# Designing an antibody against a Bastillevirinae DUF5405 protein

The target is a DUF5405 domain-containing protein from Bastillevirinae, possibly just one domain of it. Its site spans strands, helices and loops, mixing hydrophobic and charged side chains.

Target sequence: MNIQLNENYKLTSDQHNVILNRKNKKKEDNPNTEDTYSAIAFYPNLEQACNGLIDKEIRLSEATSIEQLVNDMTKLKDEIVVAIKESGGK

Starting antibody Fv: VH: QVQLVESGAEVKKPGSSVKVSCKASGGDFYNFAISWVRQAPGQGPEWMGGIRLIDGETKYAPKFQGRVTITADDFAGTVYMELSSLRSEDTAMYYCAKLLFDFNFDDPDVWGKGTTVTVSS VL: QSVLTQPPSVSAAPGQKVTISCSGSSSNIEDGYVSWYQQLPGTAPKLLIYDDDKRLSGIPDRFSGSKSGTSATLGITGLQTGDEADYYCGTDDSSLNLPGVFGGGTKLTVL

Here is the predicted structure of the unmutated complex.
Amino acid sequence: MNIQLNENYKLTSDQHNVILNRKNKKKEDNPNTEDTYSAIAFYPNLEQACNGLIDKEIRLSEATSIEQLVNDMTKLKDEIVVAIKESGGK
Amino acid sequence: QVQLVESGAEVKKPGSSVKVSCKASGGDFYNFAISWVRQAPGQGPEWMGGIRLIDGETKYAPKFQGRVTITADDFAGTVYMELSSLRSEDTAMYYCAKLLFDFNFDDPDVWGKGTTVTVSS
Amino acid sequence: QSVLTQPPSVSAAPGQKVTISCSGSSSNIEDGYVSWYQQLPGTAPKLLIYDDDKRLSGIPDRFSGSKSGTSATLGITGLQTGDEADYYCGTDDSSLNLPGVFGGGTKLTVL
């Protein structure tokens, strides 16, 4: 499995897990380098991985109001759904 | 909400060992990486080591390699840190912490209240 | 000792702005991700800033982080007496193979 969810996250898999990966920062002087990612969580299935990402992003959010937070999380949810559909997942 | 509680304060003699526990509650314990960080009086924090709970992988700071052992009991939701061959310089507050991004041993996010280990003759 | 250098103390009046510096190297601050911690007296450190300049959920926007080269800065505006604490920078260090190195801390006094 290798599903790019959005600009910052992708899902990979091993024999037992769905792996949530987060994009590393690039050095500013070399814009031609390939993006790299680091694993940040392991889940038993795709549904739990997607829910886990939403929970993590709530913790990381700089939103200053509940309305902004809900809007941001709705956008993230929509990106996840689109990415899964485009990868041929169900 | 994740909460971490270390075991109680200890007073030890030089040359002995100490084993501190850290009980986690709330959250998804399976995905946690737990680090141990100590803070001597008047000094900044010092990272000692950590454990990734999904596979039990450990990492130790070179300064503590050979003296520190970190283990976990998945069913008890508890992580242990044992420090051997204690010296007066090991007198500090000891914290367990859940890491922000987990598996690459990153920033401590949720910290326990800490427990004091005092080493004196 | 600490591979990250912070001033031992800073002070300012309520309502003012203060900055706290953190100096390191290419193997830590420049190449890594800087975090900032607040430690109130008698408590554990609290993570404020991660990824150089991002606030965790619930942290007021009067706290800000920035990084340039091998230096990082924590800014605090609209100082309150409750901000009186020790502040630590932290980052990973690739040359020491350490995921966490911390500064020696800066005591902020609000006068």
């Amino acid at each position: 499995m290798n599903i790019q969810l959005n600009e910052n996250y992708k899902l990979t898999s091993d024999q037992h897990n769905v792996i949530l990966n987060r994009k590393n920062k690039k050095k500013e002087d070399n814009p031609n380098t390939e993006d790299t990612y680091s694993a940040i969580a392991f889940y038993p299935n795709l549904e739990q991985a997607c829910n886990g990402l939403i929970d993590k992003e709530i913790r990381l959010s700089e939103a200053t109001s509940i309305e902004q937070l809900v809007n941001d999380m709705t956008k993230l949810k929509d990106e996840i759904v689109v990415a899964i559909k485009e990868s041929g997942g169900k | 909400q994740v909460q971490l509680v270390e075991s109680g304060a200890e007073v030890k003699k030089p040359g002995s060992s100490v084993k501190v526990s850290c009980k986690a509650s709330g959250g998804d314990f399976y995905n946690f990486a737990i680090s141990w960080v100590r803070q001597a009086p008047g000094q900044g924090p010092e990272w000692m080591g950590g454990i990734r709970l999904i596979d039990g992988e450990t990492k130790y700071a070179p300064k503590f390699q050979g003296r520190v052992t970190i283990t976990a009991d998945d069913f008890a939701g508890t992580v242990y840190m044992e420090l051997s061959s204690l010296r007066s310089e090991d007198t500090a507050m000891y914290y367990c912490a859940k890491l922000l991004f987990d598996f690459n041993f990153d920033d401590p996010d949720v910290w326990g209240k800490g427990t004091t280990v005092t080493v004196s003759s | 000792q600490s591979v990250l250098t912070q001033p031992p103390s800073v002070s300012a009046a309520p309502g003012q702005k203060v900055t706290i510096s953190c100096s390191g190297s290419s193997s830590n601050i420049e190449d890594g991700y800087v975090s900032w911690y607040q430690q109130l007296p008698g408590t554990a450190p609290k993570l404020l800033i991660y990824d150089d300049d991002k606030r965790l959920s619930g942290i007021p926007d009067r706290f800000s982080g920035s990084k340039s080269g091998t230096s990082a800065t924590l800014g605090i505006t609209g100082l309150q007496t409750g901000d009186e604490a020790d502040y630590y920078c932290g980052t990973d260090d690739s040359s020491l193979n350490l995921p966490g190195v911390f500064g020696g801390g800066t005591k902020l006094t609000v006068l």

HC and LC mark the binder's heavy and light chains, each numbered sequentially; unmarked residues are the target's. All structures and binding changes are computed, not measured. Each mutant is made from, and compared with, the best design so far, called the template.

## Mutant 1

How does HC N31V alter recognition of the target?

Predicted recognition worsens. In CDR-H1, HC Asn31 packs against Ala41 and hydrogen-bonds to the Phe42 backbone. Valine's side chain cannot hydrogen-bond, which may explain why the mutant has no reliable pose.

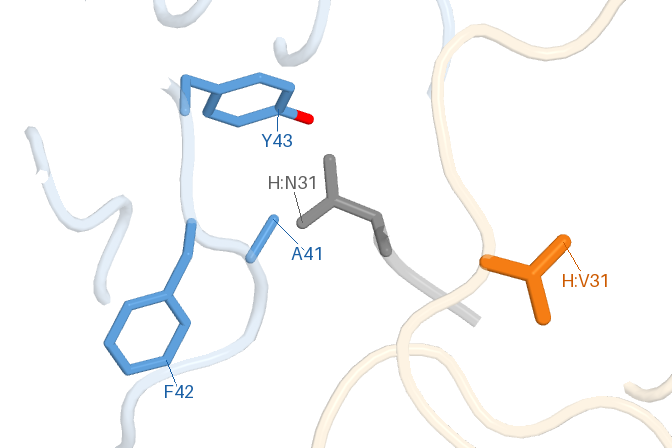
HC N31V overlaid on the template pose near Ala41, Phe42 and Tyr43, with the old side chain gray, the new orange and the target blue. Each close-up shows one of several predicted models, with close polar atoms joined by dashes; only those that persist from model to model count as bonds in the text.

## Mutant 2

How does LC L56A compare with the template?

It probably underperforms by a wide margin. LC Leu56, in CDR-L2, rests against Arg59. Alanine is likely too short to cover arginine's hydrocarbon stem, and the binding mode becomes uncertain.

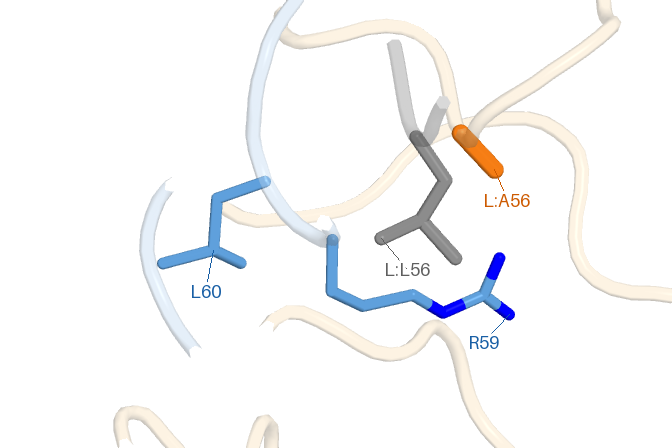
LC L56A overlaid on the template pose near Arg59 and Leu60.

## Mutant 3

Tighter or looser binding after HC F101Q/D109Q and LC D31N?

Looser, the model predicts. In CDR-H3, HC Phe101 packs against Arg22 and Leu60, and HC Asp109 forms a salt bridge with Arg59. LC Asp31 only grazes Lys27. The mutant gives up a ring and two charges and has no dependable pose, but no single substitution can be blamed.

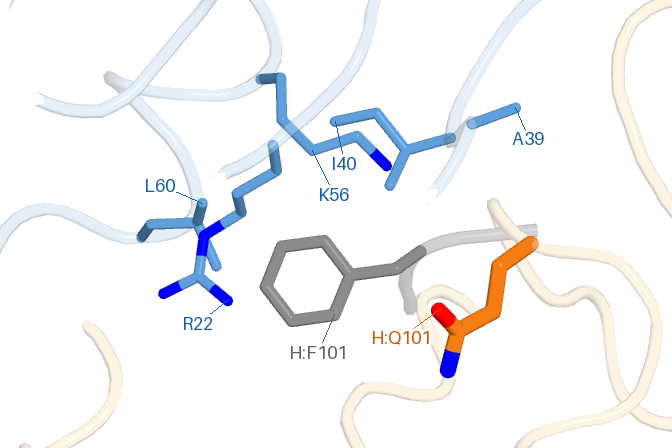
HC F101Q overlaid on the template pose near Arg22, Ile40 and Leu60.

## Mutant 4

What does LC S57Y do to recognition?

Predicted recognition improves. LC Ser57 contacts only Arg59, through packing and a backbone hydrogen bond. Tyrosine keeps both, adds a backbone bond to Ser61, and packs against Ser61, Ala63 and Leu69. Its ring seems to cover nonpolar surface beyond serine's reach. This becomes the template.

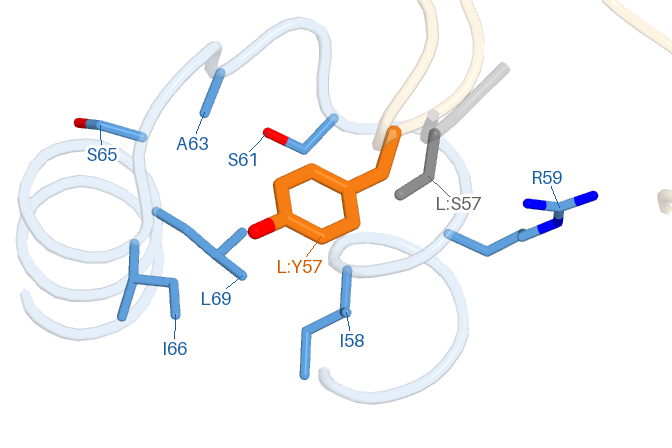
LC S57Y beside Arg59, Ser61, Ala63 and Leu69.

## Mutant 5

How does HC F103I fare against the template?

It probably outperforms it, and is carried forward. HC Phe103 lies against Ala39, Ile40 and Phe42 and shares a backbone hydrogen bond with Ile40, whereas isoleucine holds no steady contact, so local packing cannot explain the gain. The smaller residue may let other parts settle: HC Asn31 now bonds to Gln48, HC Ile54 reaches Pro44, and the HC Leu100 backbone bonds to Lys56, although HC Asp102 loses its Lys56 salt bridge.

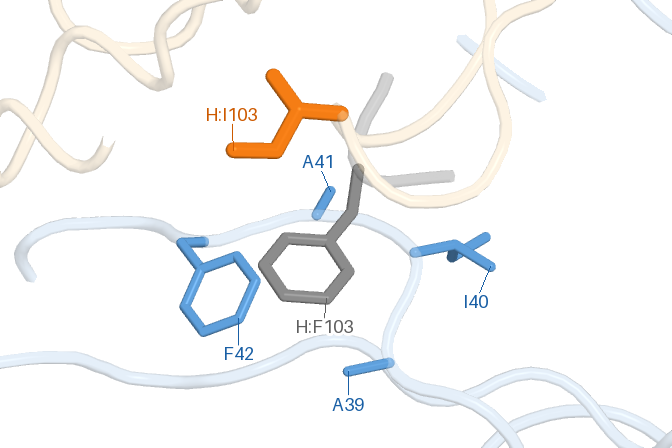
HC F103I beside Ala39, Ile40 and Phe42.

## Mutant 6

Is binding tighter or looser with LC L56H?

Much looser, by prediction. LC Leu56 now packs against both Arg59 and Leu60, and histidine leaves no trustworthy pose. Together with the alanine result, this suggests a need for a sizeable aliphatic side chain.

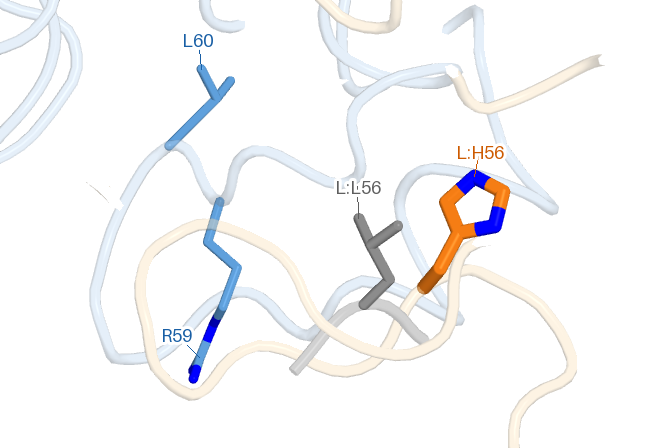
LC L56H beside Arg59 and Leu60.

## Mutant 7

How do HC L100W/F101Q and LC D31W/D53E alter recognition?

Predicted recognition worsens sharply. HC Trp100 packs against Lys56 and Arg59 instead of Leu60, and HC Gln101 makes only glancing contacts where phenylalanine covered Arg22, Ile40 and Leu60. LC Trp31 forfeits a Lys27 salt bridge, while LC position 53 stays peripheral. The pose shifts, and uncovering Leu60 is one plausible cause.

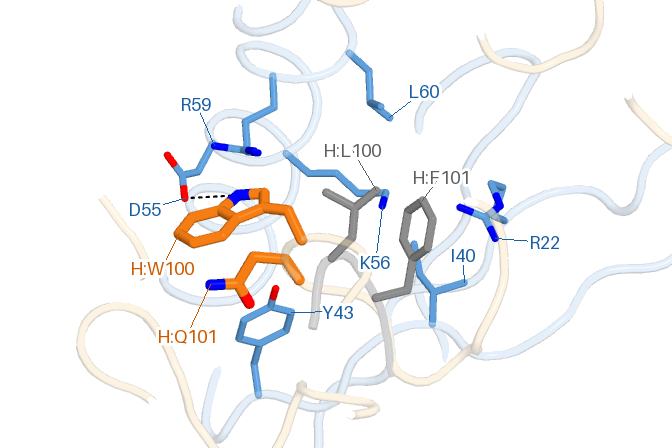
HC L100W/F101Q near Arg22, Lys56, Arg59 and Leu60.

## Mutant 8

Where does HC D28F stand relative to the template?

Probably far below it. Both side chains merely brush Gln48 from CDR-H1. HC Asn31 loses its bond to Gln48 and HC Asp102 its packing on Phe42, but these changes hardly explain so large a drop.

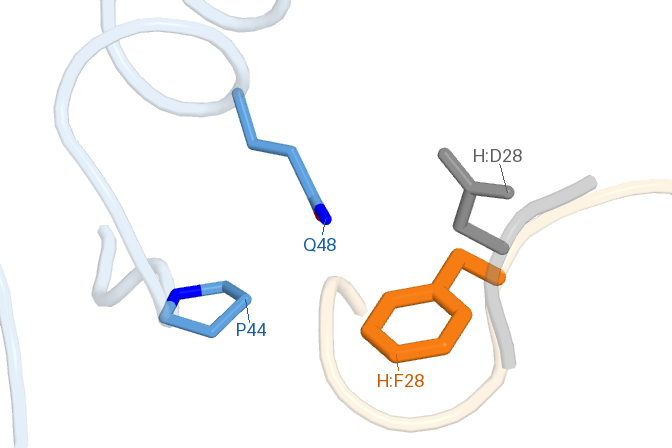
HC D28F near Pro44 and Gln48.

## Mutant 9

Tighter or looser binding after HC N104M/D106T and LC D51E?

Tighter, in the model. LC Glu51 preserves aspartate's salt bridge with Arg22 and backbone bond to Lys25. HC Met104 lightly touches Ala39 and Ile40, where asparagine had no steady contact, and HC position 106 remains uninvolved. Nearby, HC Ile103 gains Ala39 packing and a backbone bond to Ile40, and HC Asp102 regains Lys56. CDR-H3 may be better seated, though credit cannot be divided. All three substitutions are kept.

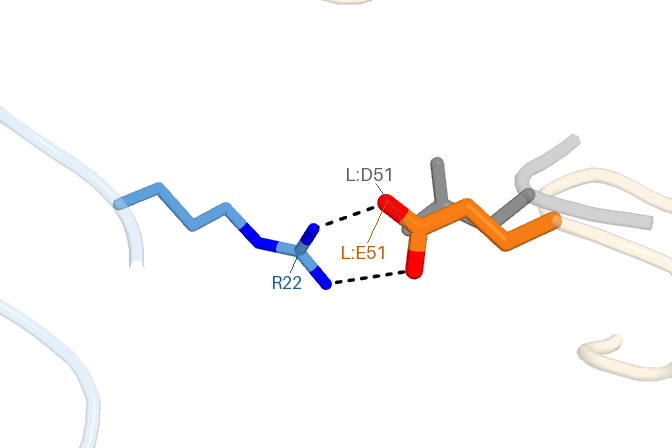
LC D51E beside Arg22.

## Mutant 10

How does recognition respond to HC D102V and LC Y50F/L56M/Y57F?

It is predicted to worsen greatly, and no reliable pose emerges. Valine cannot make HC Asp102's salt bridge with Lys56, and phenylalanine cannot make LC Tyr50's hydrogen bond to the Leu60 backbone. LC positions 56 and 57, both packed against Arg59, change too, so the cause is unresolved.

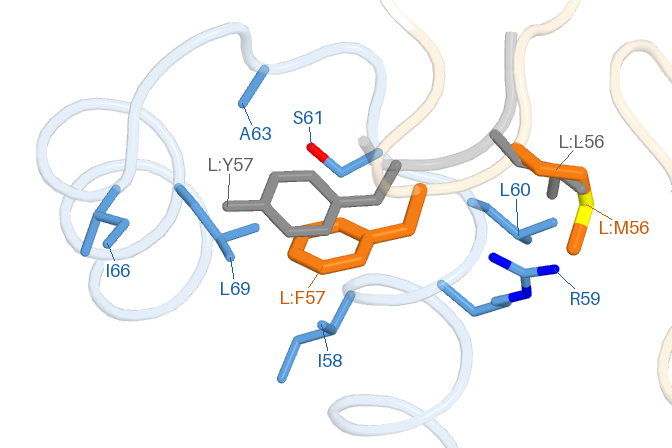
LC L56M/Y57F overlaid on the template pose near Arg59, Leu60, Ser61 and Leu69.

## Mutant 11

How does HC L100V compare with the template?

It probably underperforms badly. HC Leu100 packs against Leu60, which valine scarcely reaches. Since the tryptophan mutant also loses this contact, leucine's length and shape appear to matter more than hydrophobicity alone.

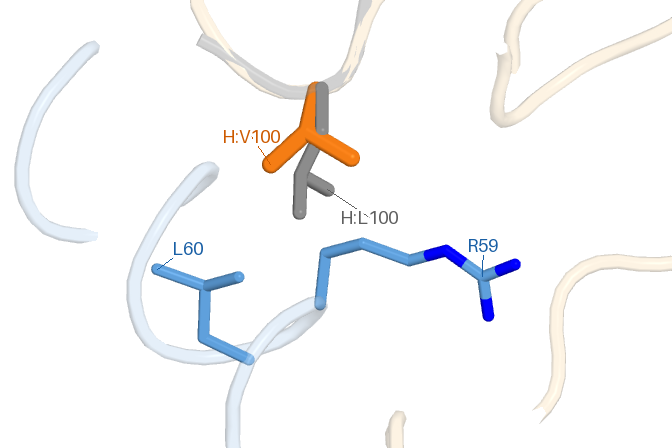
HC L100V beside Arg59 and Leu60.

## Mutant 12

Does LC Y50F tighten or loosen binding?

Predicted binding is much looser. This framework ring still packs against Leu60, but without its hydroxyl the hydrogen bond to the Leu60 backbone disappears. That bond is likely an anchor, and its loss could account for mutant 10.

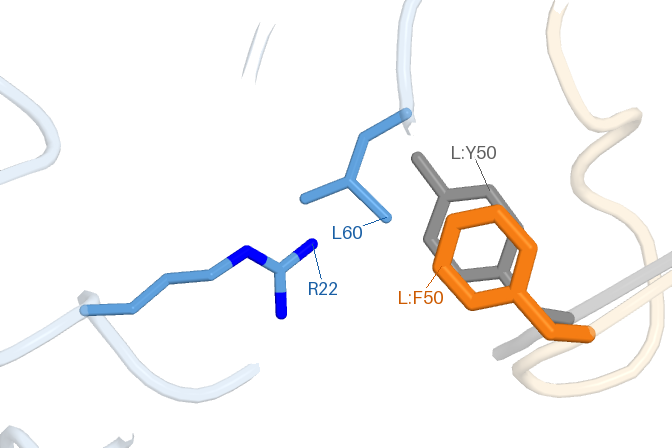
LC Y50F beside Arg22 and Leu60.

## Mutant 13

How do HC L99S and LC G32P/D53N/Y57F alter recognition?

Predicted recognition improves, and all four enter the template. LC Phe57 retains tyrosine's contacts, so this hydroxyl looks dispensable. LC Pro32, Glu30 and Asp31 gain backbone hydrogen bonds to Lys25, while LC Asn53 gives up a salt bridge to it and LC Tyr33 a hydrogen bond. HC position 99 has no steady contact either way. Proline may help shape CDR-L1 around Lys25, but its effect is not isolated.

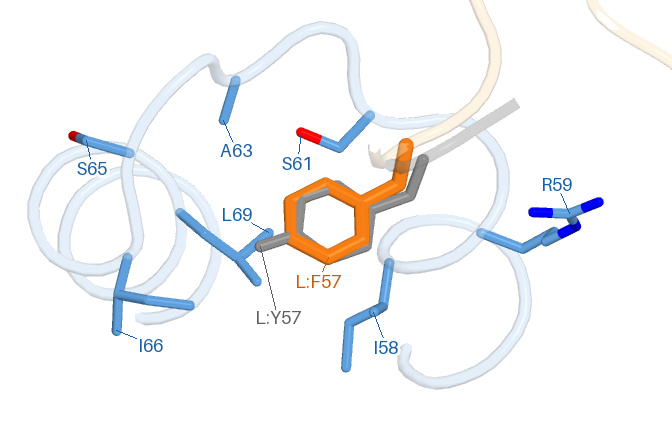
LC Y57F beside Arg59, Ser61, Ala63 and Leu69.

## Mutant 14

How do HC D102H and LC P32T/Y50R/R55K fare against the template?

They probably fall far short, and the pose is uncertain. The substitutions disturb HC Asp102's salt bridge with Lys56, LC Pro32's backbone bond to Lys25, LC Tyr50's hold on Leu60 and LC Arg55's pairing with Glu62. Losing the tyrosine might be enough, given mutant 12.

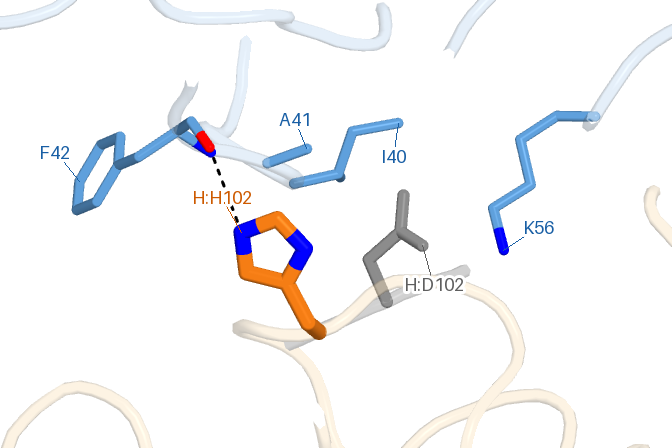
HC D102H near Ile40, Ala41 and Lys56.

## Mutant 15

Tighter or looser binding after HC D28E/N31D/I103L and LC D31G?

Much looser, the model suggests. HC Asp31 loses asparagine's Ala41 packing and Phe42 backbone bond, perhaps because aspartate, like valine, has no side-chain hydrogen-bond donor. HC Leu103 trades Ala39 for Ala41, while HC Asp102 and Met104 lose packing on Ile40. HC Glu28 makes no steady contact, and LC Gly31 keeps the backbone bond to Lys25. Individual effects cannot be separated.

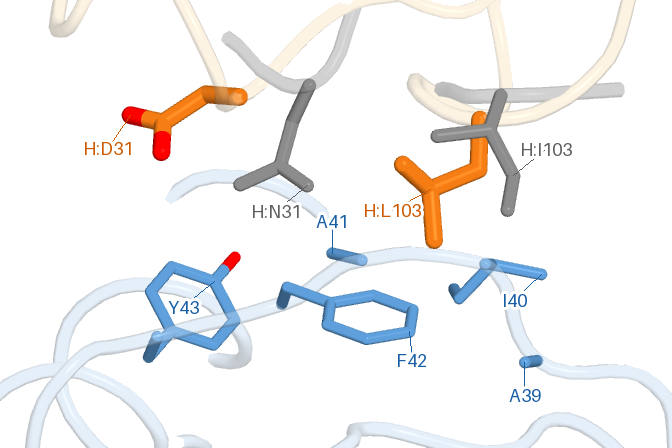
HC N31D/I103L beside Ala39, Ile40, Ala41 and Phe42.

## The best design

Mutant 13 is the best overall, with a confidently modelled interface and a large predicted gain over the start. It carries HC L99S/F103I/N104M/D106T and LC G32P/D51E/D53N/S57F.

Final sequence: VH: QVQLVESGAEVKKPGSSVKVSCKASGGDFYNFAISWVRQAPGQGPEWMGGIRLIDGETKYAPKFQGRVTITADDFAGTVYMELSSLRSEDTAMYYCAKSLFDIMFTDPDVWGKGTTVTVSS VL: QSVLTQPPSVSAAPGQKVTISCSGSSSNIEDPYVSWYQQLPGTAPKLLIYEDNKRLFGIPDRFSGSKSGTSATLGITGLQTGDEADYYCGTDDSSLNLPGVFGGGTKLTVL

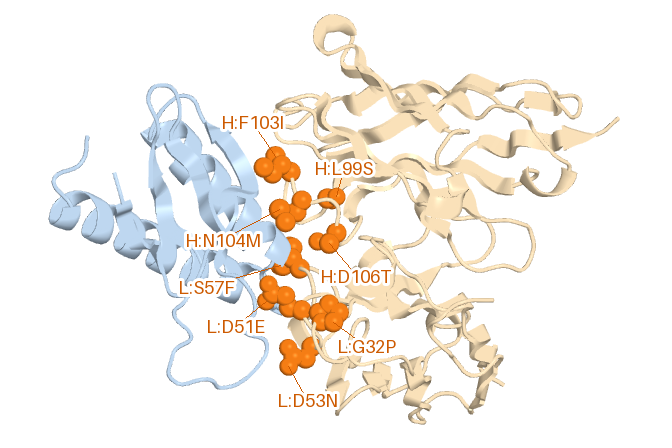
The final complex, with the target pale blue, the binder pale orange and side chains that differ from the start as orange spheres.

## What this target wants

The predictions favor close packing around Arg59 and Leu60: leucine at HC 100 and LC 56, tyrosine with its hydroxyl at LC 50, and an aromatic ring at LC 57 reaching Ala63 and Leu69. Along the strand from Ala39 to Phe42, they favor asparagine at HC 31 and isoleucine over phenylalanine at HC 103.

With less direct evidence, they support keeping HC Phe101 against Arg22 and Leu60, and the CDR-L1 backbone around Lys25. The same goes for the charge pairs: HC Asp102 with Lys56, HC Asp109 with Arg59, LC Glu51 with Arg22 and LC Arg55 with Glu62.

They argue against shortening either leucine, placing histidine at LC 56 or phenylalanine at HC 28, and removing side-chain hydrogen bonds to the backbones of Phe42 and Leu60.